# Side-chain recognition between a minibinder and a Chloroflexus DUF4177 protein

The target is a DUF4177 domain-containing protein from Chloroflexus.

Target sequence: MRWEYKVVFVEAWQRVSVEGQESYPEAGERNTGFARRFLNGLGADGWEVCGVQAVMPGRSYVILKRPLADGAEPDLSVARRPNPNAP

Starting minibinder: GLSPAEVKRRVDELLSQINAVVNETTNVLMAKHEAGQLSPEQFARFGAAWMEAEARDNAIDLGLDQADEQTLREAQRLLVEARALLRDLRAQ

All structures and binding effects here are model predictions, and experiments might show otherwise.

## Helix 1 and helix 2 against the target's loops

The first mutant, L15A+E34H, is predicted to bind worse than its parent, the starting design. On the parent's helix 1, Leu15 rests against target Arg30 and Glu34 forms a salt bridge with target Arg59. Alanine offers less nonpolar surface and histidine has no negative charge, so either replacement could be responsible. The mutant cannot be placed reliably on the target and is set aside.

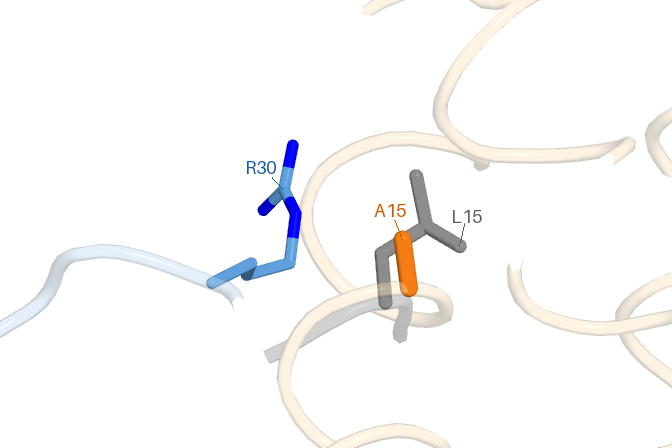
Binder replacement L15A beside target Arg30, with the old side chain gray, the new one orange and the target's residues blue. Dashes in these pictures mark polar contacts in a single prediction; the description keeps to bonds found in a majority of the models.

T26S+M51L is predicted to be neutral, and the parent stays. On binder helix 1, Thr26 only grazes target Ala12 and Gln14, and serine is just as marginal near Ala12, Gly58 and Arg59. On helix 2, Met51 lies against target Pro57, whereas leucine finds no lasting partner. Binder Phe43 also loses contact with target Met56. These two lost contacts appear to contribute little.

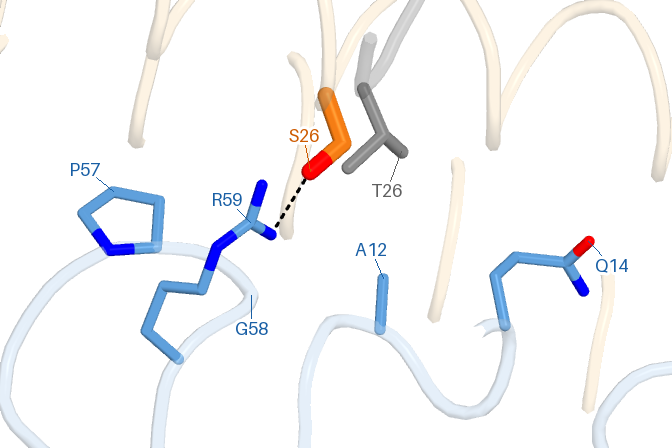
T26S with target Ala12, Gln14, Pro57, Gly58 and Arg59.

## Around target Arg30, Asn31 and Thr32

With E54R+D61S, predicted binding is much weaker. Both positions are on binder helix 2, where Glu54 merely brushes target Ala12, but Asp61 lies against target Arg30, pairs with its charge and hydrogen-bonds to Thr32. No dependable bound structure emerges. Loss of the Asp61 carboxylate is a plausible cause, although the added positive charge at 54 may contribute.

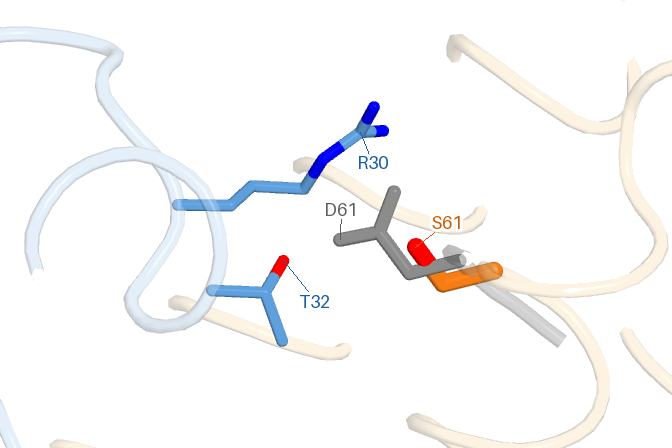
D61S beside target Arg30 and Thr32.

The calculation strongly disfavors D12E+N23Y. Along the parent's helix 1, Asp12 forms a salt bridge with target Arg30, while Asn23 touches target Gln14 and hydrogen-bonds to Asn31. Both new side chains are larger and may not fit these polar contacts, but the mutant's placement is too uncertain to tell.

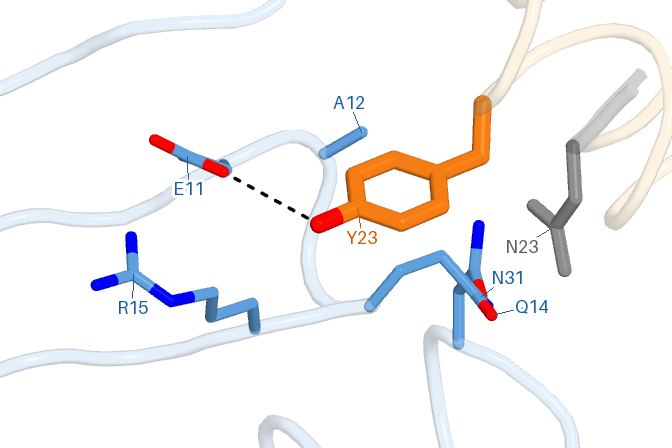
N23Y among target Glu11, Ala12, Gln14, Arg15 and Asn31.

D12E alone is predicted to be highly deleterious, so this replacement could account for the preceding result without any help from tyrosine. Glutamate keeps the charge that binder Asp12 presents to target Arg30, yet no reliable complex is found. Charge alone seems insufficient, perhaps because one extra methylene misplaces the carboxylate.

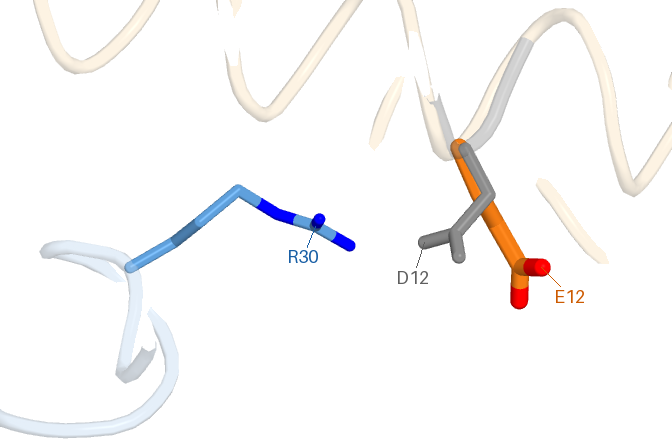
D12E near target Arg30, with the mutant laid onto the parent's pose.

L15R+N23Q is predicted to bind far worse. It puts a positive side chain where binder Leu15 meets target Arg30, inviting repulsion, and lengthens the amide with which binder Asn23 reaches target Asn31. Without a trustworthy bound structure or the single mutants, neither explanation can be preferred.

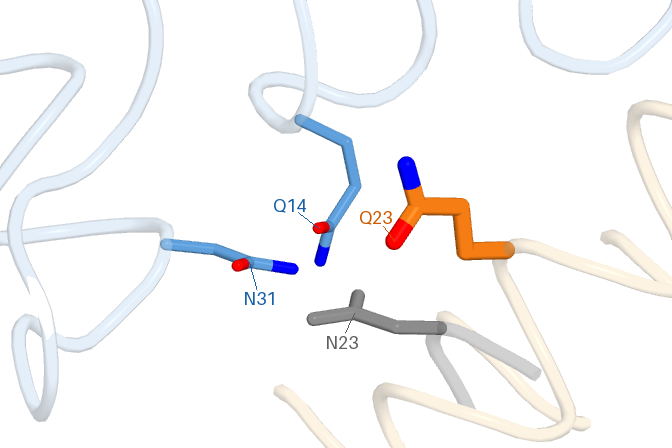
N23Q beside target Gln14 and Asn31.

For D12P, predicted binding is far weaker, and the starting design remains the parent. Proline cannot form the salt bridge to target Arg30, and its lack of a backbone NH may also disturb binder helix 1. How this mutant would sit on the target is unresolved.

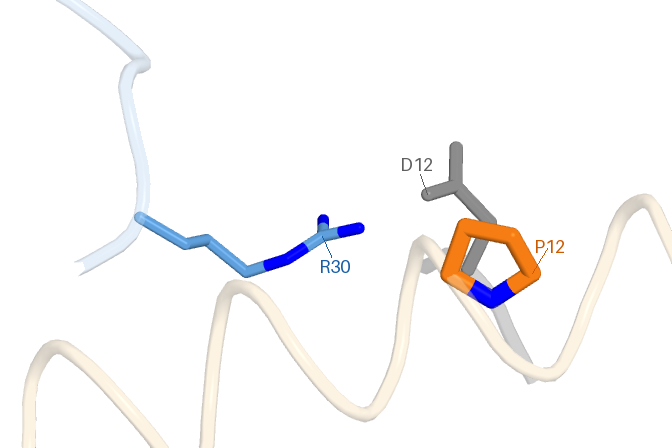
D12P near target Arg30, with the mutant superimposed on the parent's pose.

## The target's Glu11 and Arg59 side, and the polar contacts beyond

M30L+M51Q is predicted to be beneficial and becomes the parent. On binder helix 1, Met30 contacts target Pro57 and Arg59, while leucine keeps Arg59 and exchanges Pro57 for Glu11. On helix 2, Gln51 only skims the Pro57 that methionine lay against. The less flexible leucine may be easier to order on binding, and glutamine may suit a partly exposed site, but their contributions cannot be separated.

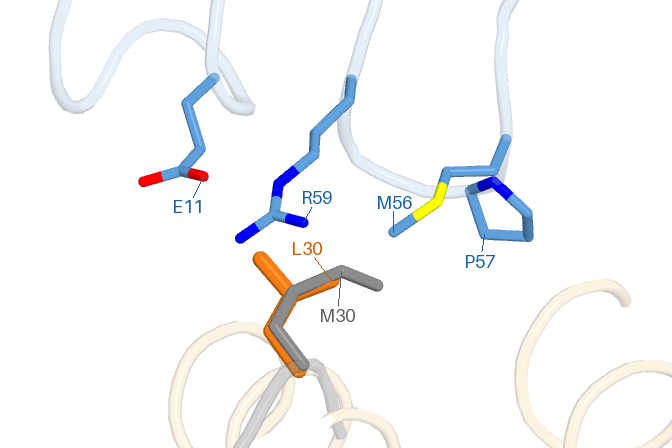
M30L with target Glu11, Met56, Pro57 and Arg59.

E34Q+D61E is predicted to be very harmful and is not retained. Binder Glu34 pairs with target Arg59, whereas uncharged Gln34 holds no steady contact. Binder Glu61 preserves the salt bridge to target Arg30 and both the hydrogen bond and packing with Thr32, but lacks aspartate's packing against Arg30. The missing Arg59 salt bridge is the most visible change, although the longer acid at 61 may also carry a cost.

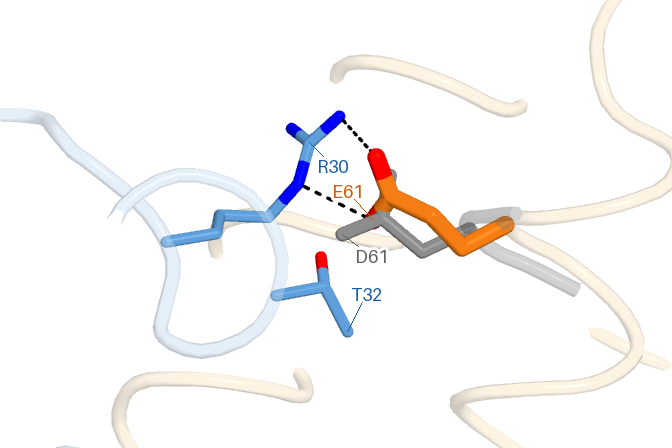
D61E beside target Arg30 and Thr32.

N23K+D61S is heavily disfavored by the calculation, leaving the parent unchanged. It removes the binder amide that hydrogen-bonds to target Asn31 and the carboxylate that engages target Arg30 and Thr32, and no credible binding mode remains. Both mutants containing D61S fare badly, which suggests that Asp61 matters, though neither tests it alone.

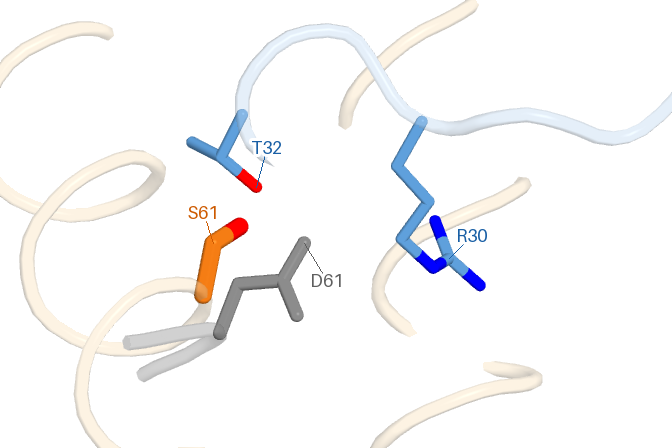
D61S, from the N23K+D61S mutant, with target Arg30 and Thr32.

T26Y is predicted to bind better and is carried forward. Where binder Thr26 hardly reaches the target, tyrosine lies against target Glu11, Ala12 and Gly58 and hydrogen-bonds to Glu11. Binder Leu30 gives up its own Glu11 contact. The ring probably fills space that threonine and serine leave empty, while carrying a hydroxyl far enough to find a partner. As the only replacement, it can take the credit.

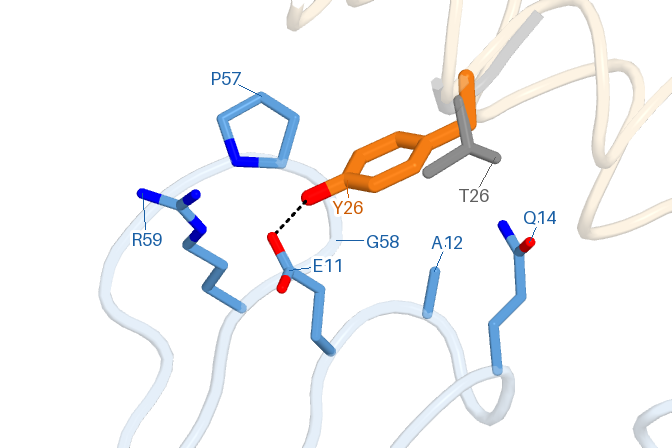
T26Y among target Glu11, Ala12, Gln14, Pro57, Gly58 and Arg59.

Predicted binding is much weaker for S16A+L62P, and neither replacement is kept. Binder Ala16 lacks the hydroxyl that bonds serine to target Arg30. On helix 2, Leu62 touches target Thr32, but proline meets Arg30 instead. That arginine changes partners, losing its bonds to binder Asp12 and its packing with Asp61 while pairing with binder Asp57. The new pairing apparently fails to compensate, and proline may also distort the helix.

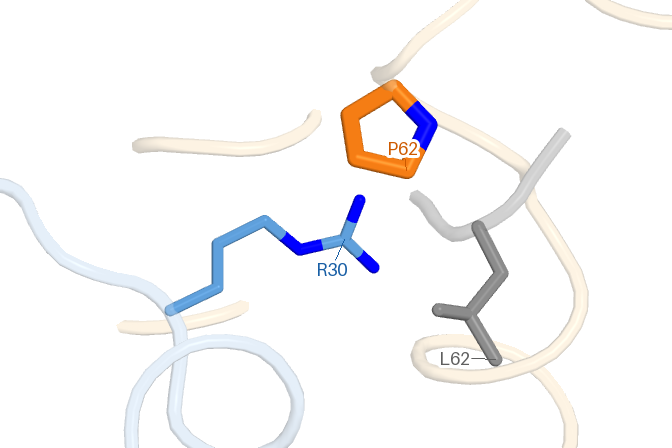
L62P near target Arg30, with the parent binder laid onto the mutant's pose.

## The target's Pro57 loop and Arg30 segment

N27K+W50Y is favored by the calculation and becomes the parent. On binder helix 1, Asn27 grazes target Gln14, and lysine has no stable contact. On helix 2, Trp50 covers target Ala12, Pro57 and Gly58, while the smaller tyrosine keeps Pro57 and Gly58. Binder Tyr26 gains a hydrogen bond to target Arg59. A smaller ring at 50 may let Tyr26 settle better, but an effect of Lys27 cannot be excluded.

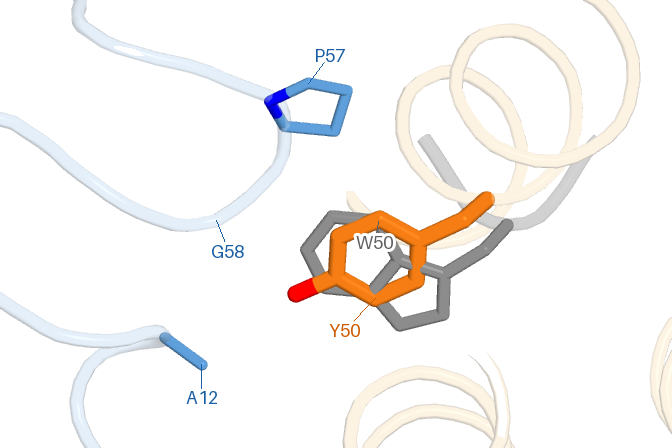
W50Y with target Ala12, Pro57 and Gly58.

N19L+N58H is predicted to be strongly deleterious and is dropped. Asn19, on binder helix 1, touches target Arg30 and hydrogen-bonds to the backbone of Asn31. Leucine touches both residues but cannot make that bond. On helix 2, His58 contacts target Thr32 as asparagine does. A target backbone group left without its partner is a likely cost, although the bulkier histidine may share the blame.

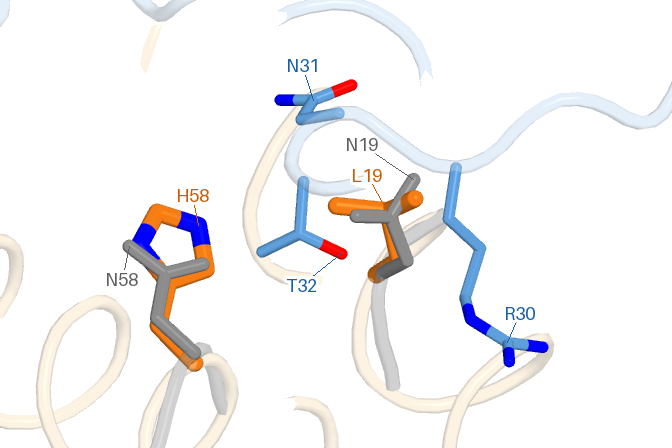
N19L+N58H around target Arg30, Asn31 and Thr32.

Q51E is predicted to be harmless but no improvement, so glutamine stays. In this parent, binder Gln51 rests against target Pro57, and glutamate does the same. The two are similar in shape, and the contact seems indifferent to the added charge.

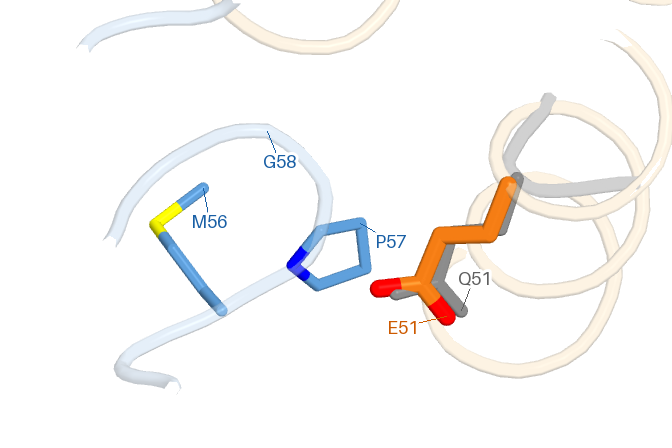
Q51E beside target Met56, Pro57 and Gly58.

Made in the current parent, D12P is predicted to bind far worse and is discarded. This time a bound structure shows the consequences. Binder Asp12 makes a salt bridge and a backbone hydrogen bond with target Arg30, and proline makes neither. Further along helix 1, Leu15 loses its packing against Arg30, Ser16 its hydrogen bond to Arg30, and Asn19 its bond to the target Asn31 backbone. Arg30 turns to binder Asp57 and Asn58, and binder Leu30 picks up target Met56. The helix 1 contacts thus appear to depend on one another, and the new ones do not seem to replace them.

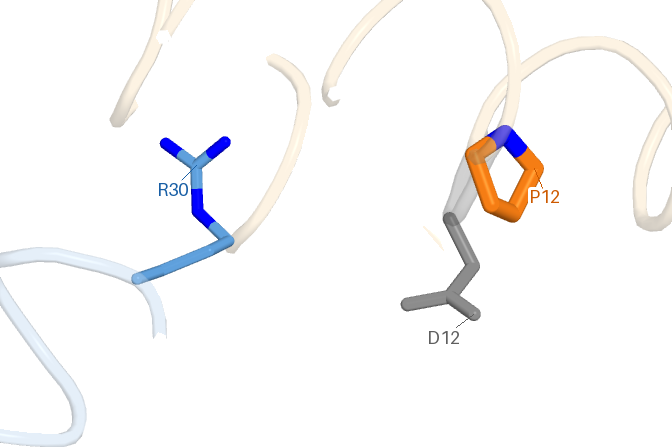
D12P in the later parent, beside target Arg30.

S16A+N23D is predicted to be very harmful. Binder Ala16 only brushes target Arg30, to which serine hydrogen-bonds, while Asp23 keeps asparagine's contacts with target Gln14 and Asn31. Elsewhere in the binder, Asp12 loses its backbone hydrogen bond with Arg30, Asn19 its bond to Asn31, and Asp61 its packing against target Thr32. Both mutants containing S16A disturb this network, which suggests that the serine helps organize it, although the new charge at 23 may also matter.

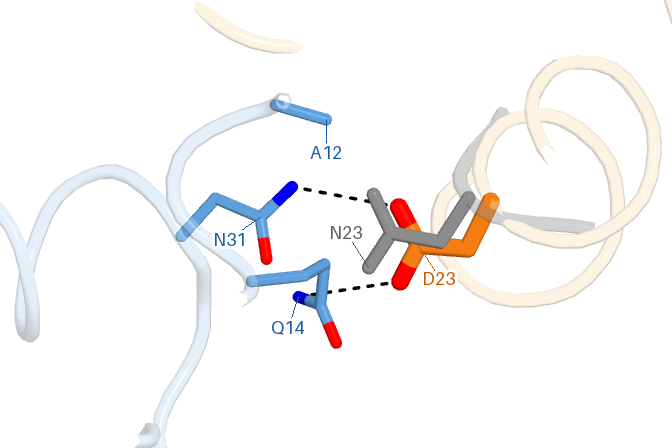
N23D with target Ala12, Gln14 and Asn31.

## The interface as a whole

The best design is the last parent, which carries T26Y+N27K+M30L+W50Y+M51Q. It is predicted to bind far better than the starting design, and its interface is modelled with confidence.

Final minibinder: GLSPAEVKRRVDELLSQINAVVNETYKVLLAKHEAGQLSPEQFARFGAAYQEAEARDNAIDLGLDQADEQTLREAQRLLVEARALLRDLRAQ

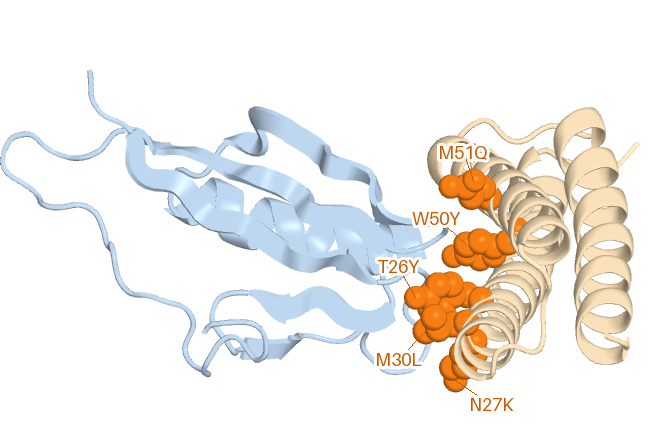
The final complex, with the target pale blue, the binder pale orange and the side chains that differ from the start as orange spheres.

The predictions favor a binder that surrounds target Arg30, Asn31 and Thr32 with short polar side chains. Binder Asp12 and Asp61 pair with the arginine from separate helices, Ser16 hydrogen-bonds to it, and Leu15 supplies a nonpolar surface beside it. Binder Asn19 and Asn23 bond to target Asn31, while binder Asn58 and Leu62 lie against target Thr32. Of these positions only 12 is tested alone, so the evidence for the others is less direct.

The predicted gains come near target Glu11 and the loop around Pro57. Here the calculation favors tyrosine at binder position 26, which both packs and hydrogen-bonds, along with Leu30 and Tyr50, each introduced as part of a pair. Binder Phe43 stays against target Met56 and Pro57, and an acid at 34 appears to be needed for target Arg59. Position 51 tolerates varied chemistry.

The predictions disfavor lengthening Asp12, placing proline in the helices near target Arg30, and mutants that remove the acids facing either arginine or trade a hydrogen-bonding side chain at 16 or 19 for a nonpolar one.